# Fitting a three-helix minibinder to the GspE N-terminal domain

The target is the Type II secretion system protein GspE N-terminal domain-containing protein from Phycisphaerales.

Target sequence: MPLRIGDILVELGVLTEHMREEILDEQRIVGKPFGELAERMFSVDPTVIEDAWARQYEQIAGVFEFAGQRIDPAATSCVTPRQAWQFKLLPVRFEHGELMIATTRENLPRALRFAATQLGEVCFFVTTPAEQLAEHLQRIFPMPGFGLDTIEAPAPRFPRRAA

Starting binder sequence: MRRSESEEIELLASLAAGQRILDRYDQGKISPERAEVIFDMIGDNLSEADRAIFFEEIAAEIARRR

Here is the predicted structure of the unmutated complex.
């Protein structure tokens, strides 16, 4: 059974059990999302909240393993080699008319933004270890100098302006 | 008020997770009762407005698969 987002935040050491219970009590009163209340009541960083739901998503969907999986050229042709490495993703195949895309758990929020803004296909993500993603990207989209270090590197951060 | 970028990404991730649960249900790997619990857990991450969208889209996806 997958953990609730509050349980994940306790496991990560972001919240204590008492803080989680306080957030749940407030949630029952105001009806706001758990993550929003954690940010407001206990100053939890929004990126930590994003990490928590990415972890929950992986528990729900399971870790995707490439061993024995068919990778369909019709799917890989939906992105360019530059996009695949830049956004740390590999389209694998179509399932139920939707494009299945592998990424890492850590990169899932950024990959979802790419799909929402730049990809014209109806798609869904699965998560896989960085080593497996890099291995298959190197084979399918070889680019000199790109490898596991590329996948493990932190995503670029654009400056944010204060509102 | 318009949905923020973060809220949009959470909704998209939630819909994707819902689709994975439907796949597992169709494969016989998860009971209807367990699937409902998991859908509720996913919905708890969303605002009330986005939770409604999530359940509407899940219902629509179920209809499309039948």
């Amino acid at each position: 059974m997958p953990l609730r987002i509050g349980d994940i935040l306790v496991e990560l050491g972001v919240l204590t059990e008492h803080m989680r219970e306080e957030i749940l009590d407030e949630q029952r009163i105001v009806g706001k999302p758990f993550g929003e209340l954690a940010e407001r009541m206990f100053s939890v960083d929004p990126t930590v909240i994003e990490d928590a739901w990415a972890r929950q998503y992986e528990q729900i969907a399971g870790v995707f393993e490439f061993a024995g999986q068919r990778i369909d050229p019709a799917a890989t042709s939906c992105v360019t080699p530059r996009q695949a490495w830049q956004f740390k993703l590999l389209p694998v195949r179509f399932e139920h008319g939707e494009l299945m895309i592998a990424t890492t758990r850590e990169n899932l929020p950024r990959a979802l933004r790419f799909a929402a803004t730049q990809l014209g296909e109806v798609c869904f993500f699965v998560t896989t270890p960085a080593e497996q993603l890099a291995e298959h990207l190197q084979r399918i989209f070889p680019m000199p100098g790109f490898g596991l270090d590329t996948i493990e590197a932190p995503a670029p951060r654009f400056p944010r302006r204060a509102a | 008020m318009r949905r923020s970028e973060s809220e949009e990404i959470e909704l998209l991730a939630s819909l994707a997770a819902g689709q994975r649960i439907l796949d597992r249900y169709d494969q016989g790997k998860i009971s209807p009762e367990r699937a409902e619990v998991i859908f509720d857990m996913i919905g708890d991450n969303l605002s009330e407005a986005d939770r409604a969208i999530f359940f509407e889209e899940i219902a629509a996806e179920i209809a499309r698969r039948r």

Every structure and every outcome below was computed, and none was checked by a binding experiment.

## Helix 1 and helix 2

Round 1 edited the starting design, the first baseline, with S6Y/M41W/I42M/N45F. The result was less likely to bind, by the model, so the baseline stayed as it was. S6 sits near the start of the binder's helix 1, and the other three positions lie along helix 2. Three of the edits brought in large aromatic side chains, and I42→M exchanged one greasy side chain for another. The model could not place either version on the target reliably, so there are no trustworthy contacts to explain the loss. With four edits made together, none can be singled out.

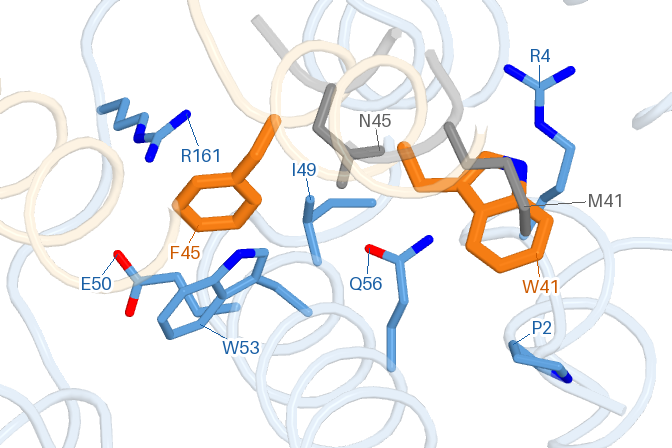
Close-up of M41W and N45F, with the old side chains in gray, the new ones in orange and the target's residues, including R4, W53 and Q56, in blue. Here and below, any dashes link polar atoms that lie close in one sampled model; the discussion ignores those that don't recur across predictions.

Round 2 made a single edit to the same baseline, I38→H, in helix 2 of the binder. This too was a predicted loss, and I38 was kept. Histidine is more polar than isoleucine, so the cost may come from giving up a greasy side chain. That is only an inference, because neither version had a dependable position on the target.

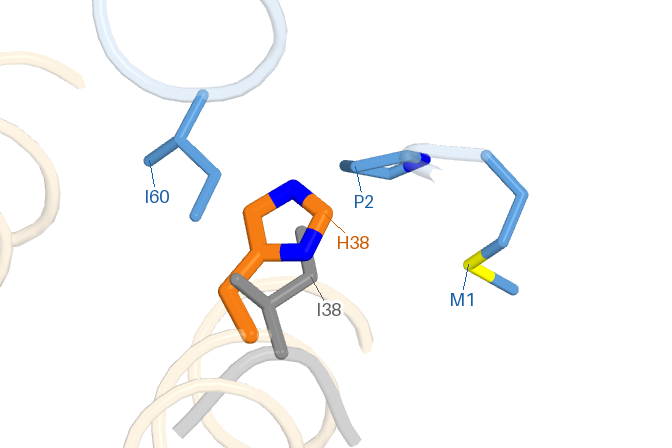
Close-up of I38H, with the target's M1, P2 and I60.

Round 3 tried A17G/L46V on the unchanged baseline. The pair was less likely to bind, by the model, and was not carried forward. A17 is in the middle of helix 1, while L46 is in the loop between helices 2 and 3. Both edits trimmed greasy bulk, which may have hurt, but again no contact could be read with confidence, and the two effects cannot be separated.

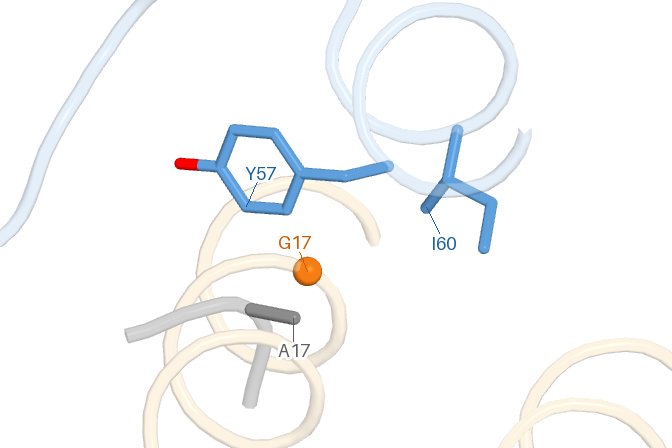
Close-up of A17G, with the target's Y57 and I60.

## Along helix 1

Round 4 made two more trims in the binder's helix 1, L12V/A13G. The predicted binding was about the same, so the baseline did not change. In the edited version, V12 made slight contact with the target's L112 and A116, and G13 with the target's W53, Y57 and L112. The baseline had no reliable contacts to compare with these. Side chains this small offer little surface, which fits such light contact.

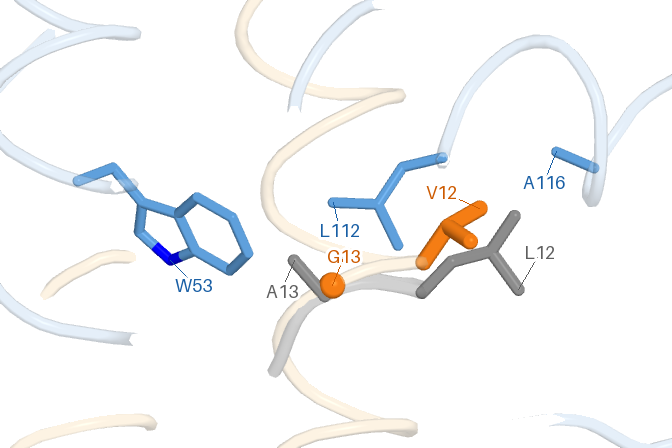
Close-up of A13G and L12V, with the target's W53, L112 and A116.

Round 5 replaced an acid with an aromatic, D23→F, toward the far end of helix 1. The model saw no real difference, and D23 stayed. The new phenylalanine found no lasting contact on the target, so its added greasy surface had nothing evident to work against.

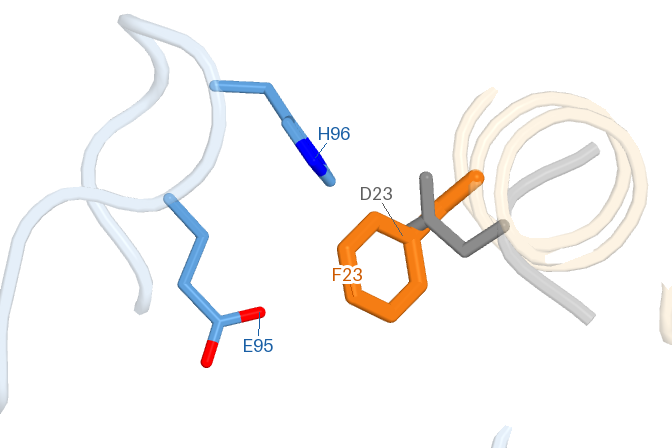
Close-up of D23F, with the target's E95 and H96.

Round 6 combined L12F/R20P/D23N in helix 1 with S47A in the loop before helix 3. Predicted binding did not clearly move, and none of the four edits was kept. The set added an aromatic, removed two charges and trimmed a small polar side chain. Neither version was placed reliably, so the contacts cannot say whether these changes were harmless or offset one another.

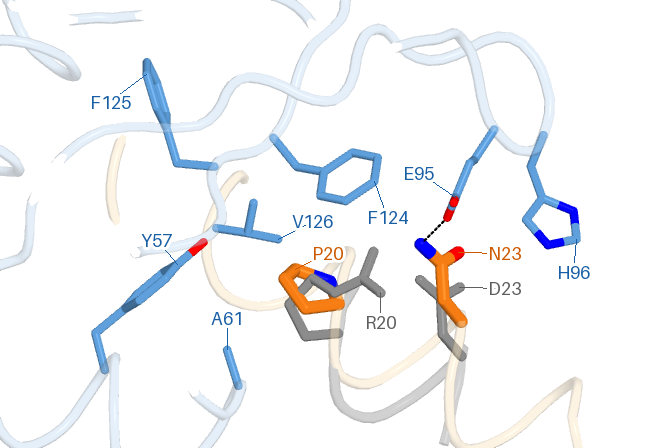
Close-up of R20P and D23N, with target residues including Y57, A61, E95 and F124.

## The start of helix 1 and the start of helix 3

Round 7 edited I9F/E48R. This was a large predicted gain, and the pair became the new baseline. F9, in the first half of helix 1, packed against the target's E50, W53, P109 and R113. R48, at the start of helix 3, reached the target near R28 and G31: its side chain hydrogen-bonded to the backbone of R28, its own backbone paired with that of G31, and it also packed against G31. An aromatic side chain plausibly suits the surface around W53 and P109. The two edits arrived together, however, so neither can claim the gain.

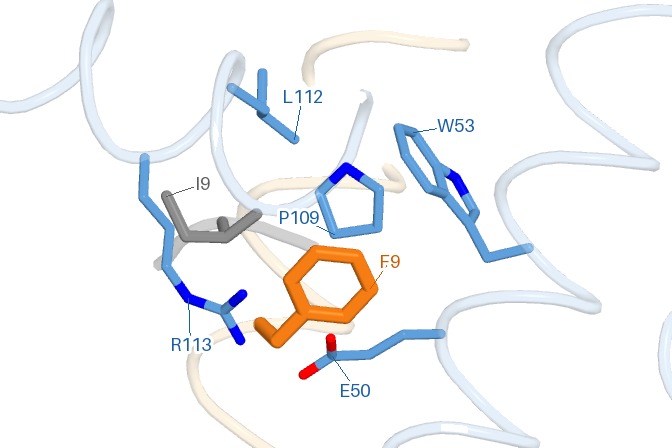
Close-up of I9F, with the target's E50, W53, P109, L112 and R113.

## The middle of helix 1 and its neighbor, helix 2

Round 8 tried A17M/D23R on this new baseline. The edited design was far less likely to bind, by the model, and both edits were dropped. On paper the contacts looked richer. A17 had packed only on the target's Y57, while M17 also met W53, Q56 and I60. D23 had sat near the like charge of the target's E98, while R23 formed salt bridges with E95 and E98, hydrogen-bonded to the backbone of E95 and packed on F124. Elsewhere, the binder's Q19 lost a hydrogen bond to the backbone of C123 and I38 lost its packing on L3. Those losses may matter, but the contacts do not really explain so large a drop.

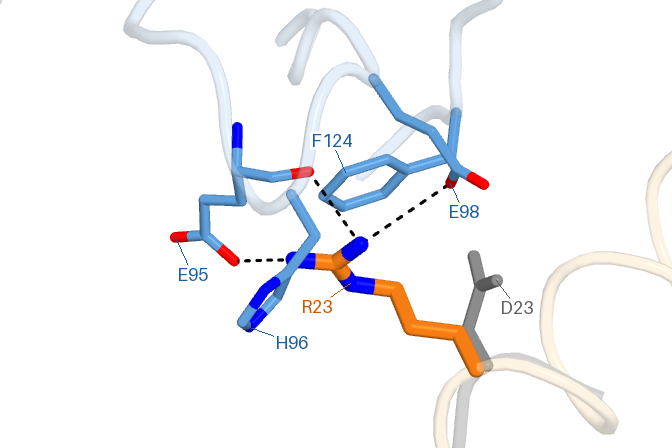
Close-up of D23R, with the target's E95, H96, E98 and F124.

Round 9 made one edit in helix 2, M41→A. The design was more likely to bind, by the model, and A41 entered the baseline. Both methionine and alanine packed on the target's L3 and R4, so the edit kept its own contacts. Around it, the binder's D40 gained a salt bridge with the target's R4, and N45 exchanged a backbone pairing with F34 for a hydrogen bond to Q56, while D44 took up the pairing with F34. The smaller side chain may have left room for these polar neighbors.

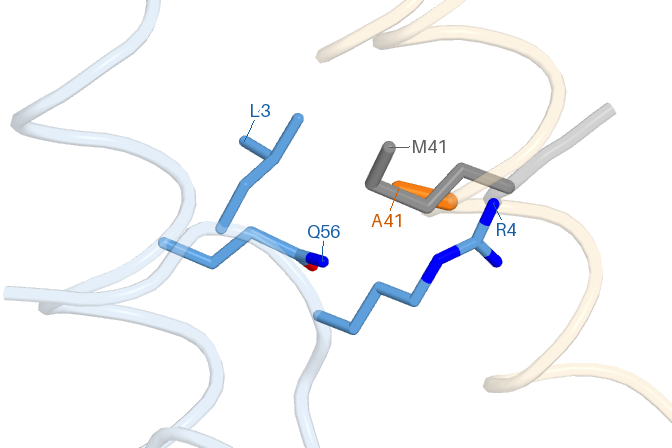
Close-up of M41A, with the target's L3, R4 and Q56.

Round 10 combined A13G/R20A/R24L in helix 1 with S47T in the following loop region before helix 3. It brought a large predicted loss, and the baseline was kept. R20 had packed on the target's Y57, A61 and F124, but A20 reached only F124. R24 had hydrogen-bonded to the backbone of I60, and L24 merely grazed that residue. A13 had packed on W53, where G13 made only slight contact. S47 and T47 both packed on the target's P33. Losing two long, charged side chains probably accounts for part of the drop, though the edits were not tested separately.

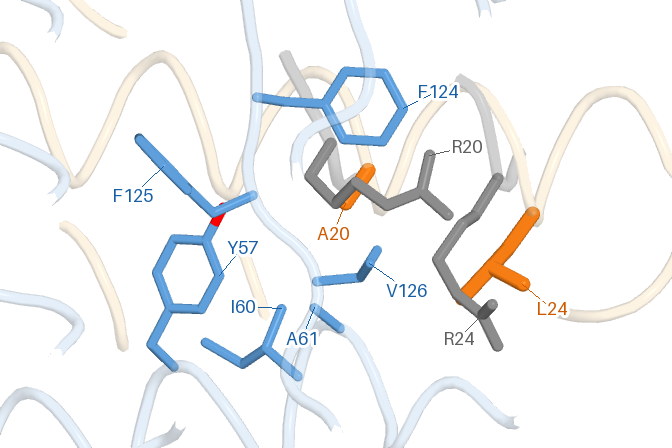
Close-up of R20A and R24L, with target residues including Y57, I60, A61 and F124.

## The edge of the interface

Round 11 tried S4T/R34Y. Predicted binding was essentially unchanged, and the baseline stayed. S4 lies in the loop before helix 1, and both serine and threonine only brushed the target's E36. R34, near the start of helix 2, had made slight contact with the target's L3, and Y34 made none that lasted. Such light contacts leave little to lose.

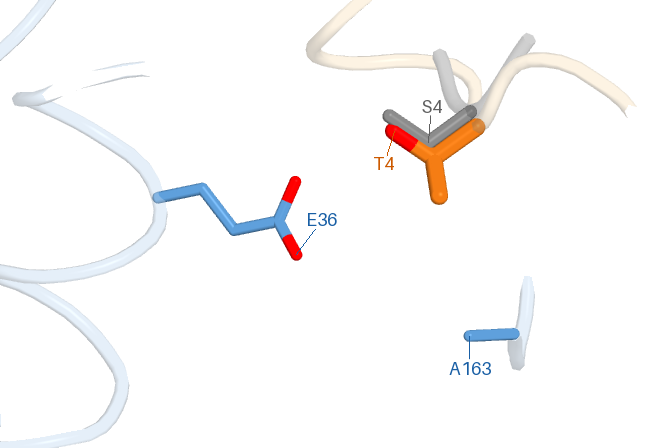
Close-up of S4T, with the target's E36 and A163.

Round 12 returned to the same helix 2 position with R34→F. Once more the model saw no clear change, and R34 remained. Phenylalanine did pack on the target's L3, where arginine had only grazed it. One added greasy contact here was apparently not enough to shift the prediction.

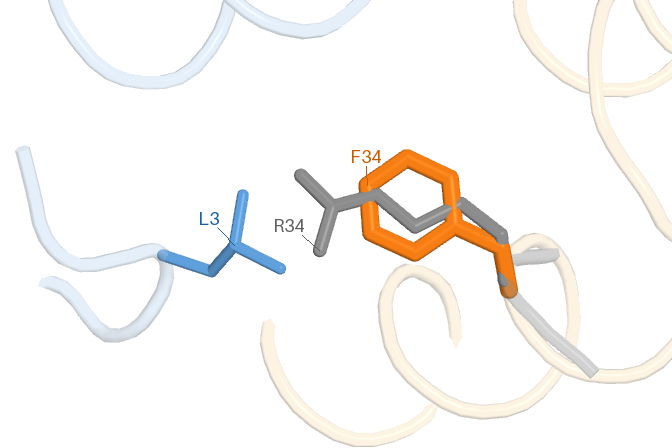
Close-up of R34F, with the target's L3.

## Helix 1 against the aromatic patch

Round 13 combined A17M/Q19F in helix 1 with R34H/D40V in helix 2. The result was far less likely to bind, by the model, and nothing was carried forward. M17 added the target's I60 to A17's contact with Y57, and F19 packed on E98, which Q19 had only touched. H34 lost the faint contact with L3. V40 could not keep D40's salt bridge with the target's R4, since valine carries no charge. The binder's F9 also shifted, leaving E50, W53 and P109 for A116 and T117. That lost charge pair is a likely contributor, but four edits share the outcome.

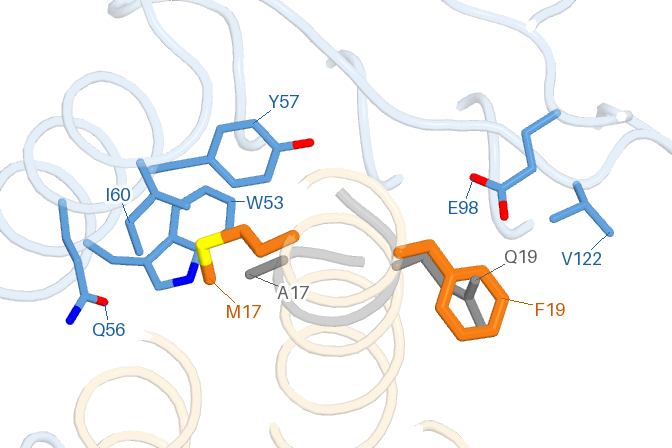
Close-up of A17M and Q19F, with target residues including W53, Y57, I60 and E98.

Round 14 tried F9E/A13L in helix 1, R34H in helix 2 and L46Y in the loop after it. This was a large predicted loss, and the baseline held. F9 had packed on the target's E50, W53, P109 and R113. E9 gained a salt bridge with R113 but came close to the like charge of E50 and lost W53. L13 packed more widely than A13, adding L108, P109 and L112 to W53. H34 made no steady contact, and Y46 had the same light contacts as L46, with Q27, K32 and P33. Swapping an aromatic for a charge beside W53 and E50 is a plausible cost, though not an isolated one.

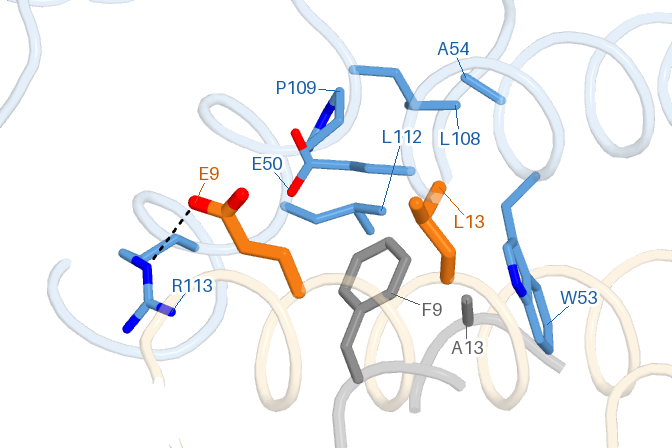
Close-up of F9E and A13L, with target residues including E50, W53, P109 and R113.

## Helix 3, then back to the center of helix 1

Round 15 made a single edit in helix 3, I53→E. The model predicted about the same binding, and I53 was kept. Neither side chain had a steady contact with the target, which fits the lack of any clear effect, even for a switch from greasy to charged.

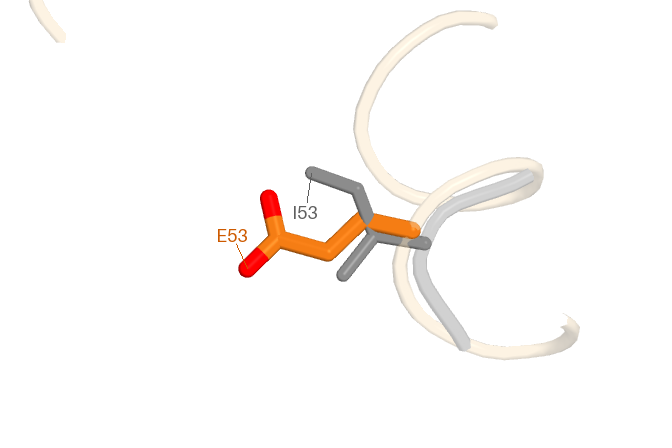
Close-up of I53E, where no target residue is close enough to be drawn.

Round 16 edited four neighbors in helix 1, L12V/A13G/A16S/A17L. The design was more likely to bind, by the model, and all four edits were carried forward. V12 kept L112 but lost A116, and G13 reduced the packing on W53 to a light touch. S16 gained hydrogen bonds to the target's Y57 and to the backbone of F125, where A16 had made only slight contact with Y57 and L112. L17 packed on Y57, I60 and A61, while A17 had met only Y57. The new polar and greasy contacts at 16 and 17 may outweigh the trims beside them, but the set was tested only as a whole.

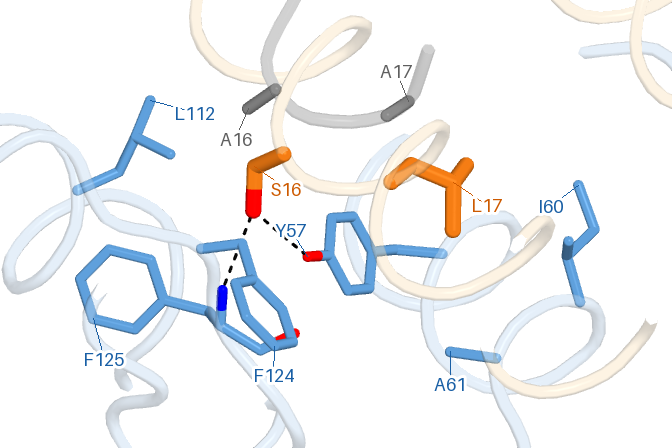
Close-up of A16S and A17L, with target residues including Y57, I60, A61 and F125.

## The finished design

The round 16 design was the overall best, and far more likely to bind than the start, by the model.

Final binder sequence: MRRSESEEFELVGSLSLGQRILDRYDQGKISPERAEVIFDAIGDNLSRADRAIFFEEIAAEIARRR

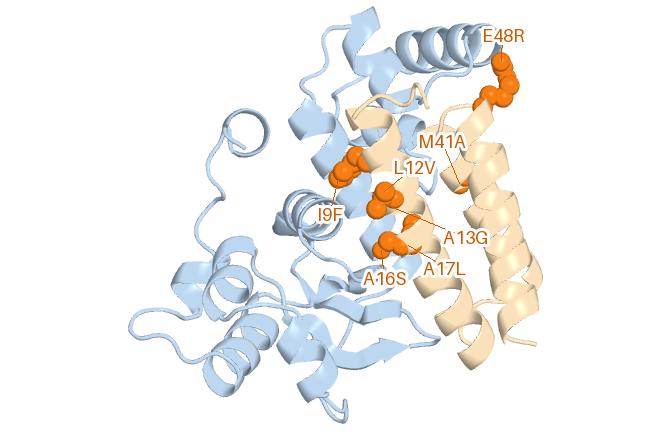
The whole final complex, with the target in pale blue, the binder in pale orange and the side chains that differ from the start as orange spheres.

## What this target wants from a binder

The predictions favor a helix 1 that lays greasy and polar side chains across the target's helical surface. At position 9, they favor an aromatic that can pack near W53, P109, L112 and R113. Phenylalanine arrived in a gaining pair, and glutamate appeared in a losing set, so a charge there looks unwise. At 17, leucine came with a gain, while glycine and methionine came with losses. Bulk alone is therefore not the rule, and every test of this position included other edits. Serine at 16 offers hydrogen bonds to Y57 and F125.

Further along helix 1, the safer choice is to keep R20 and R24, which reach A61 and its surroundings. Replacing both came with a large predicted loss. D23 is less settled: it hydrogen-bonds to H96 but lies near the like charge of E95, and none of its replacements came with a gain.

Helix 2 appears to need a small residue at 41, the clearest lesson because M41→A was tested alone. Acids at 40 and 44 can pair with R4, and a greasy residue at 38 is favored over histidine, packing on L3 and I60 in the final model. At the start of helix 3, arginine at 48 suits the backbone around R28 and G31, though its benefit was never separated from that of F9.

Positions 34 and 53 look tolerant, and edits there are predicted to matter little. The main things to avoid are a charge in place of F9, the loss of the arginines at 20 and 24, and bulk at 41. A longer list of contacts is not proof of better binding either: the arginine tried at 23 gained salt bridges in a design that the model ranked far lower.